# Fitting a minibinder to a PqqD family protein

How does a small protein grip a surface that is partly oily, partly acidic and partly bare backbone? This site on a PqqD family protein offered nonpolar side chains to cover, carboxylates that are costly to strip of water, and a strand edge open to hydrogen bonding. All structures and binding changes described here came from computation, not measurement.

Target: MLAMKIEISDEVLFQEVSGETVLLDLASEQYFGLDAVGTRVWQLLGAGASAEAVVETLLEEYEVEREQLAADIDELLGRLAEAGLIRIVDEAGD

Starting 89-residue binder: NPPEDAYSLKLYLQPPDAEGLTEEEEAFYRRNEAVREKLARDARLLERAARKLARERGFDRRSLRRLIRELYEEAAGMDLEEYLEEFLQ

A model of the two together, with the target as the first chain:
Amino acid sequence: MLAMKIEISDEVLFQEVSGETVLLDLASEQYFGLDAVGTRVWQLLGAGASAEAVVETLLEEYEVEREQLAADIDELLGRLAEAGLIRIVDEAGD
Amino acid sequence: NPPEDAYSLKLYLQPPDAEGLTEEEEAFYRRNEAVREKLARDARLLERAARKLARERGFDRRSLRRLIRELYEEAAGMDLEEYLEEFLQ
Repeated sequence: MLAMKIEISDEVLFQEVSGETVLLDLASEQYFGLDAVGTRVWQLLGAGASAEAVVETLLEEYEVEREQLAADIDELLGRLAEAGLIRIVDEAGD
Repeated sequence: NPPEDAYSLKLYLQPPDAEGLTEEEEAFYRRNEAVREKLARDARLLERAARKLARERGFDRRSLRRLIRELYEEAAGMDLEEYLEEFLQ
């Protein structure tokens, strides 16, 4: 699961403001928001990080237990995919 | 840097017109109204540019919208409206 490839939608405009992110999905014309941690996740995904790399990076940046963080990131990625903001691609299935 | 941000993950993944938004979700969208308006303006400009090029060149509109956005990002620091103004003439 954490080794899955994640692709950010090419139909999203976004902007950071005060450490948070506002997103506009061009396909649905709906807005979404991310707090500081979610913004960091979005930045890492945009740089090509895997879910595992996101977790490893955030463990270095925040005081949080690995199991808690991994569960939170898994939920966030699922919610982003449901909203159409990312696609989760099986690493083995190009 | 020492962590100045206590770990907390709050999701604003319901759109602002959804029913049942929490007070925190409503506050998020209210304090970012200007950013949302800028994004809406950028979206309209991108769509206009893509429609123009699709008609003139016969290319797929969605692909053109993506390409124009990428070119804007490569232009770094330019207002999207100013960048596209000459393009849309």

Each mutant was made from the running best, initially the starting design, and compared with it. Mutations always refer to the binder, and target residues are marked as such.

1. Asp5→Glu and Lys10→Arg changed loop residues. Asp5 had no lasting target contact, while Lys10 lay against target Asp35 and shared a backbone hydrogen bond with it. Predicted binding was about the same. Arg10 kept both interactions, and the mutations, which preserved charge, were left behind.

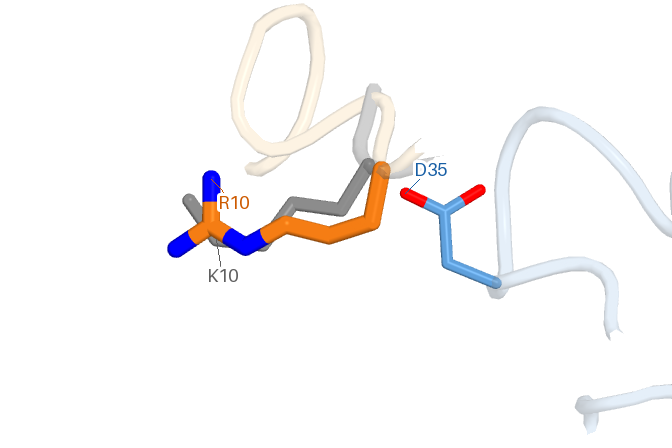
Lys10→Arg beside target Asp35, with the old side chain gray, the new one orange and target residues blue, as in all close-ups. The close-ups each come from a single predicted structure, whose polar contacts are dashed; the text goes by what most predictions agree on, which may be fewer bonds.

2. Ala43→Val enlarged a first-helix residue that grazed target Leu13, Leu24 and Leu26, and Arg62→Ala removed second-helix salt bridges to target Asp10 and Glu11. The mutant was neither a better nor a poorer predicted binder. Val43 reached target Leu26, so either that offset the lost bridges or neither mattered much.

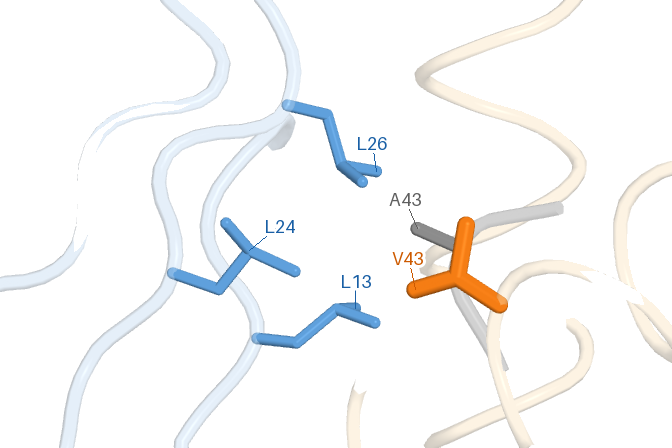
Ala43→Val with target Leu13, Leu24 and Leu26.

3. Tyr12→Phe, Phe28→Leu and Arg65→Lys came together. Strand residue Tyr12 paired backbones with target Gly33 and touched Leu34 and Asp35; first-helix Phe28 covered target Glu20, Val22 and Gly33; second-helix Arg65 touched target Leu26 and salt-bridged Glu11. The result was a poorer predicted binder. Phe12 kept only the backbone bond, Leu28 hardly reached the target, and Lys65 lost the bridge. Any of these could have been responsible.

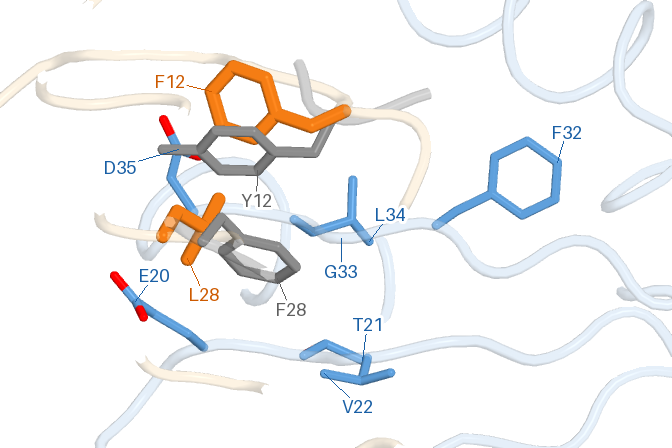
Phe28→Leu and Tyr12→Phe near target Glu20, Val22 and Gly33 through Asp35.

4. Next were Leu9→Val, Gln14→Leu and Tyr72→Lys. Loop residue Leu9 rested on target Val37, Asp72 and Leu76, strand residue Gln14 brushed target Tyr31, and second-helix Tyr72 had no lasting contact. This better predicted binder became the running best. Val9 stayed on target Val37 and Leu76. Leu14 lay against target Tyr31 and Phe32, with backbone hydrogen bonds to Gln30 and Tyr31, while Lys72 bonded to the backbone of target Asp10 and Val12. Longer strand pairing and the lysine's hydrogen bonds may both have helped.

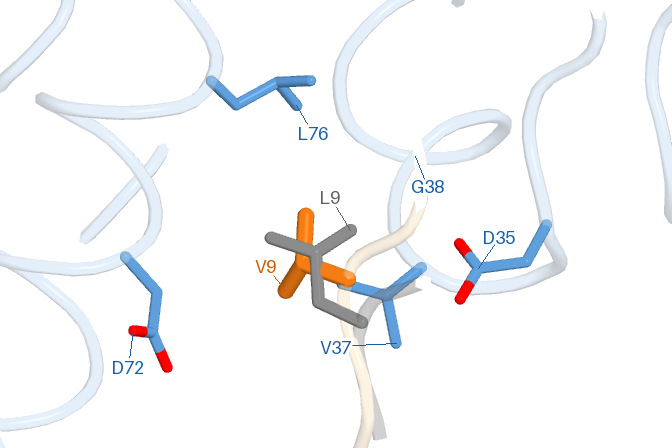
Leu9→Val near target Val37, Asp72 and Leu76.

5. Ser8→Val replaced a loop residue hydrogen-bonded to target Asp35, and Lys38→Glu reversed a first-helix charge that only skimmed target Gln15. The pair made a poorer predicted binder. Val8 lost the bond and Glu38 remained peripheral. Taking a polar partner from a carboxylate, or adding negative charge near an acidic target, could explain it.

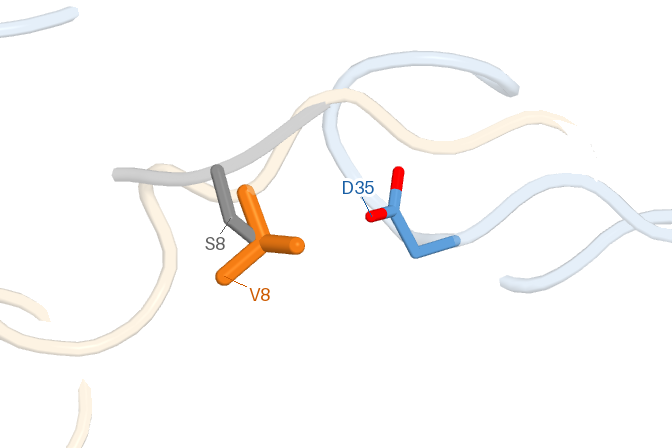
Ser8→Val beside target Asp35.

6. Tyr7→Ile was paired with Ala43→Asn. Loop residue Tyr7 touched target Val37, Tyr62, Val64 and Leu69 and hydrogen-bonded to Asp72; Ala43 lay at the fringe of the target's leucines. Predicted binding hardly moved. Ile7 retained only target Val37 and Tyr62, while Asn43 met target Leu24 and Leu26. Despite its reach, the tyrosine appeared replaceable in this combination.

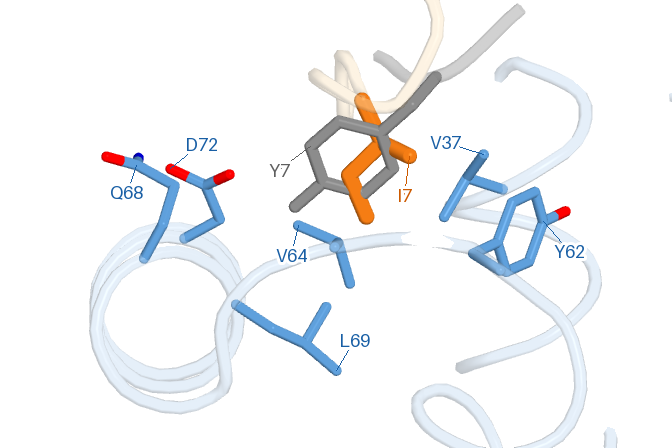
Tyr7→Ile among target Val37, Tyr62, Val64, Leu69 and Asp72.

7. Arg36→Tyr altered a first-helix residue that lay against target Tyr31 and shared a backbone hydrogen bond with it, and Arg65→Lys revisited the bridge to target Glu11. The mutant was a comparable predicted binder. Tyr36 kept the packing without the bond, and Lys65 lost the bridge. This cast some doubt on Lys65 as the cause of mutant 3's decline.

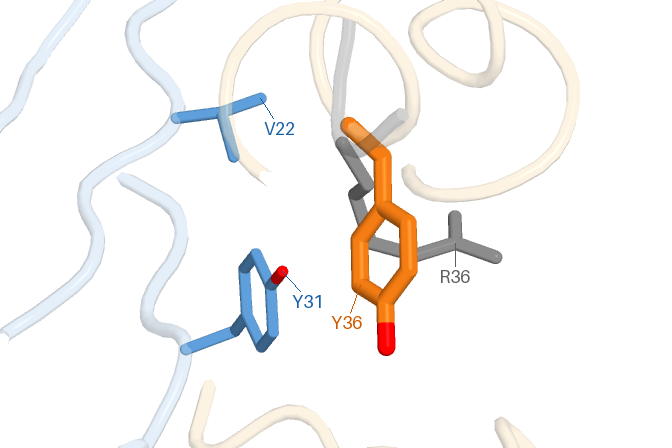
Arg36→Tyr with target Val22 and Tyr31.

8. Val35→Pro changed a first-helix residue resting on target Gln15, Val17 and Val22, while Phe59→Leu changed a loop residue without lasting target contact. Together they gave a better predicted binder and a new running best. Pro35 kept the same neighbors, Leu59 stayed off the target, and binder Asn32 gained a hydrogen bond to target Glu20. Proline can bend a helix and may have reseated this one, though the mutations were not separated.

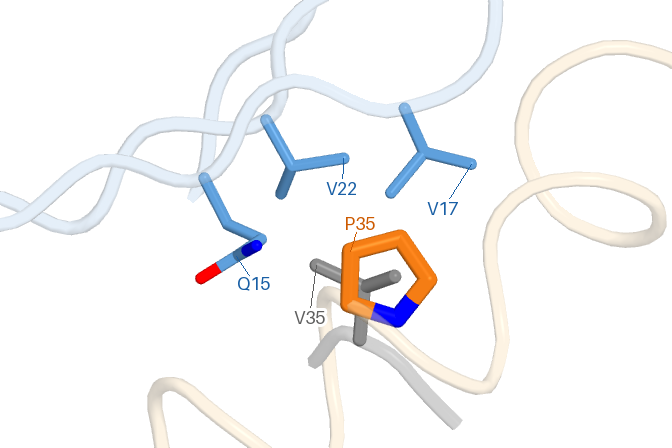
Val35→Pro against target Gln15, Val17 and Val22.

9. Leu11→Ile and Leu39→His changed well-surrounded residues. On the strand, Leu11 touched target Phe32, Leu34, Arg79 and Leu80; on the first helix, Leu39 covered target Leu13 through Gln15 and Val22 through Leu24. A far poorer predicted binder resulted. Yet both replacements kept those neighbors, and His39 added a hydrogen bond to target Val22's backbone. Burying polar histidine among oily groups may have been costly, or isoleucine's branching may have fitted badly.

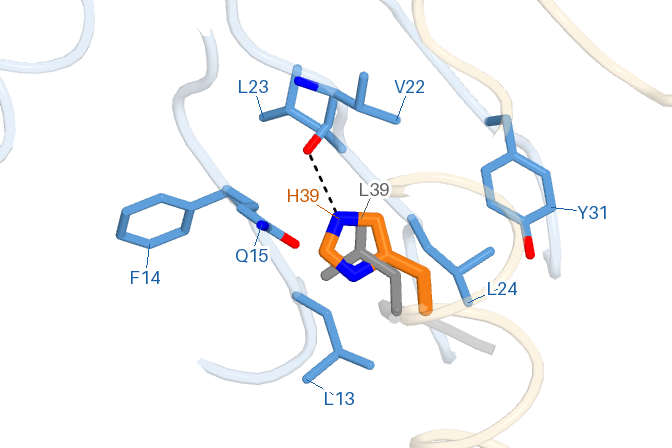
Leu39→His over target Leu13 through Gln15 and Val22 through Leu24.

10. Lys10→Pro replaced the residue pairing backbones with target Asp35, and Leu39→Ala trimmed the leucine spanning the target's strands. Predicted binding stayed roughly level. Pro10, which has no amide hydrogen, lost its bonds, and Ala39 reached only target Leu24. Binder Asp42 gained a hydrogen bond to target Gln15, but the contacts did not really explain the tolerance.

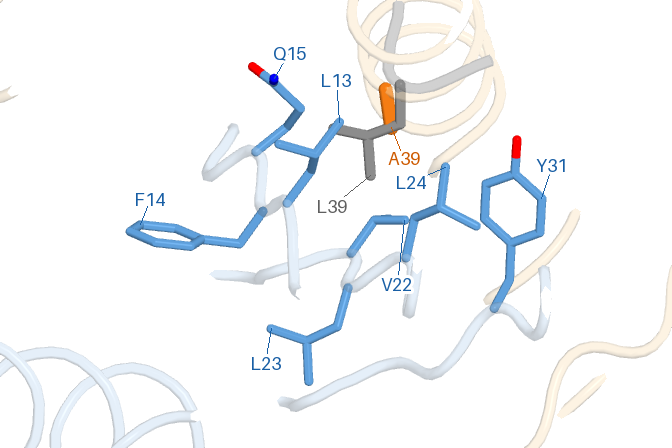
Leu39→Ala facing target Leu13, Val22 and Leu24.

11. Pro35→Glu, Ile68→Leu and Lys72→Arg followed. Pro35 sat on target Gln15, Val17 and Val22; second-helix Ile68 grazed target Leu26; Lys72 bonded to the backbone of target Asp10 and Val12. This was a poorer predicted binder. Glu35 put charge against the valines, Leu68 lost contact, and Arg72 dropped the bond to target Val12. The charge or the lost bond seemed the likeliest cause.

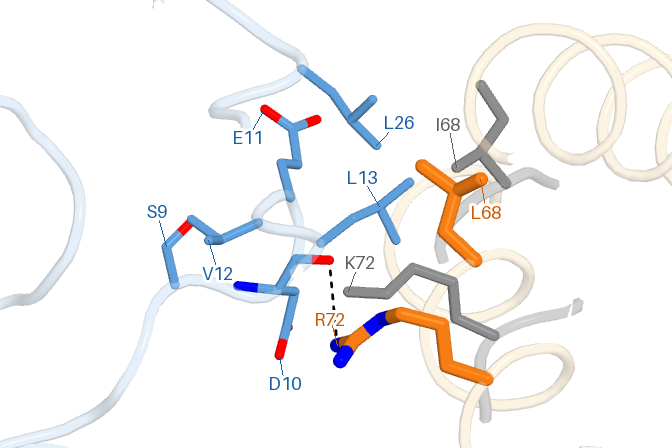
Lys72→Arg and Ile68→Leu near target Asp10, Val12, Leu13 and Leu26.

12. Phe28→Leu, at the ring covering target Glu20, Val22 and Gly33, was combined with Asp42→Leu, at a first-helix residue just reaching target Leu13. The mutant proved a far poorer predicted binder. Leu42 settled against target Leu13, but Leu28 lost steady contact. As in mutant 3, leucine seemed too small to replace the ring.

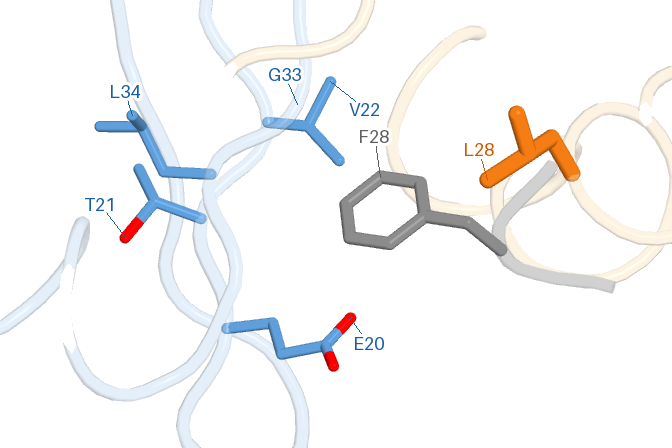
Phe28→Leu near target Glu20, Val22 and Gly33.

13. Lys38→Ile changed the lysine skimming target Gln15, and Leu39→Ala again shortened its neighbor on the target's nonpolar patch. The combination was a far poorer predicted binder. Ile38 met target Gln15, while Ala39 touched only target Leu24. Because mutant 10 had tolerated Ala39, the cost may have come from replacing Lys38, as also happened in mutant 5, or from changing both neighbors together.

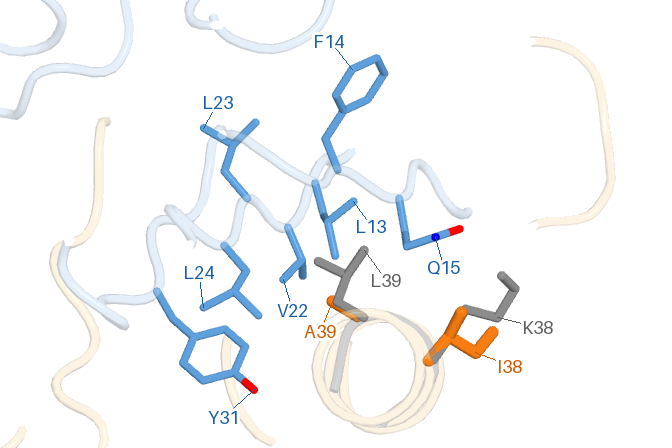
Leu39→Ala and Lys38→Ile near target Leu13, Gln15, Val22 and Leu24.

14. Ser8→Asn altered the hydrogen-bond partner of target Asp35, and Ala43→Phe put a ring where alanine had grazed the target's leucines. It was a similar predicted binder. Asn8 kept the bond and Phe43 reached target Leu24, Leu26 and Glu29, while binder Lys10 lost its hold on target Asp35. Extra bulk at position 43 again brought no net gain.

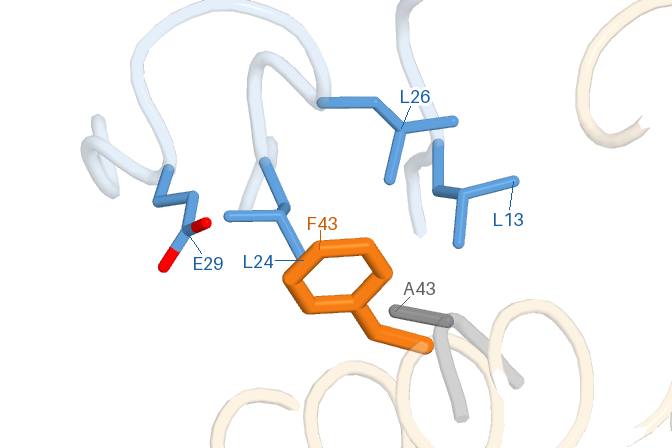
Ala43→Phe with target Leu13, Leu24, Leu26 and Glu29.

15. Leu11→Val, Phe28→Leu and Ala40→Leu were combined. Leu11 touched target Phe32, Leu34, Arg79 and Leu80, Phe28 covered target Glu20, Val22 and Gly33, and first-helix Ala40 brushed target Tyr31. They yielded a far poorer predicted binder. Val11 lost target Phe32 and a backbone hydrogen bond to Arg79, Leu28 again lost contact, and Leu40 added little. Shrinking either large side chain could have loosened the fit.

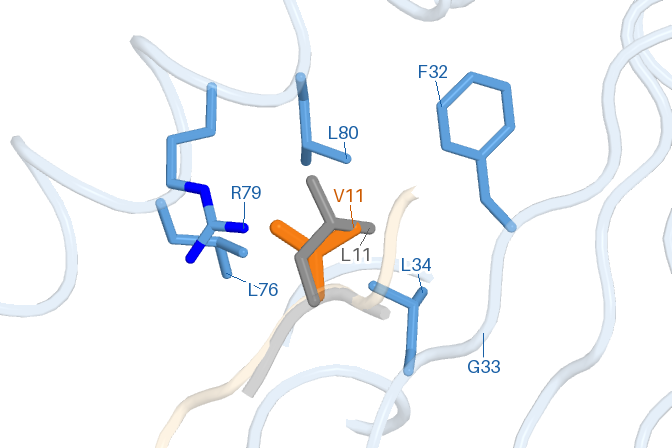
Leu11→Val among target Phe32, Leu34, Leu76, Arg79 and Leu80.

16. Asp17→Thr changed a loop residue with no lasting contact, and Asp42→Gln changed one just reaching target Leu13. This mutant was a better predicted binder and became the running best. Thr17 stayed clear, and Gln42 only grazed target Leu13 and Gln15. Direct contacts explained little, though removing negative charges may have eased repulsion from the acidic target.

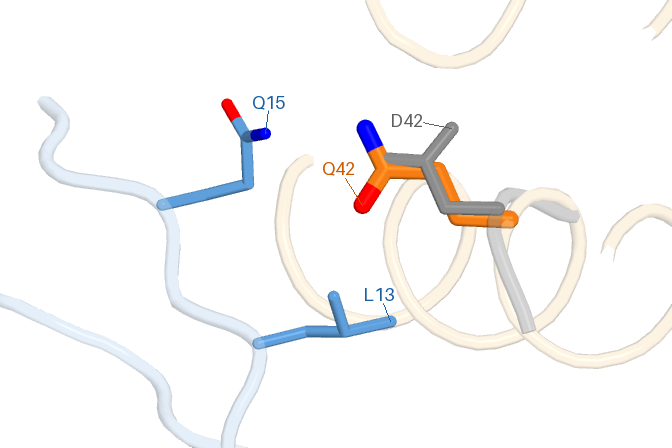
Asp42→Gln beside target Leu13 and Gln15.

Mutant 16 was the overall best, a far better predicted binder than the start, with a confidently modelled interface. It carried Leu9→Val, Gln14→Leu, Asp17→Thr, Val35→Pro, Asp42→Gln, Phe59→Leu and Tyr72→Lys.

Final binder: NPPEDAYSVKLYLLPPTAEGLTEEEEAFYRRNEAPREKLARQARLLERAARKLARERGLDRRSLRRLIRELKEEAAGMDLEEYLEEFLQ

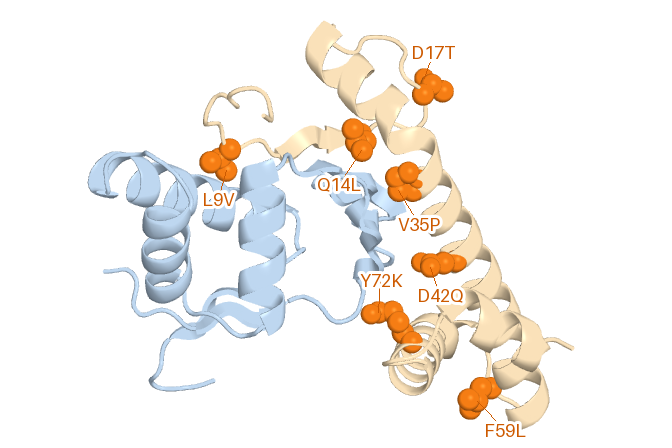
The final complex, with the target pale blue, the binder pale orange and side chains that differ from the start as orange spheres.

What did this target want? The predictions favored a binder whose Lys10, Tyr12 and Leu14 paired backbones with target Asp35, Gly33 and Tyr31, with Leu11 reaching target Phe32, Leu34 and Leu80. On the first helix, they favored aromatic Phe28 over target Gly33, compact Pro35 on the target's valines, Lys38 beside target Gln15, and nonpolar Leu39, although alanine was tolerated there once. At the edges, they favored a hydrogen-bonding side chain at position 8, Lys72 against the target's backbone, and neutral polar residues at 17 and 42.

Since mutations always came in groups, these preferences remain inferences. The predictions argued against shrinking Phe28, β-branching at 11, histidine at 39, and glutamate at 35 or 38.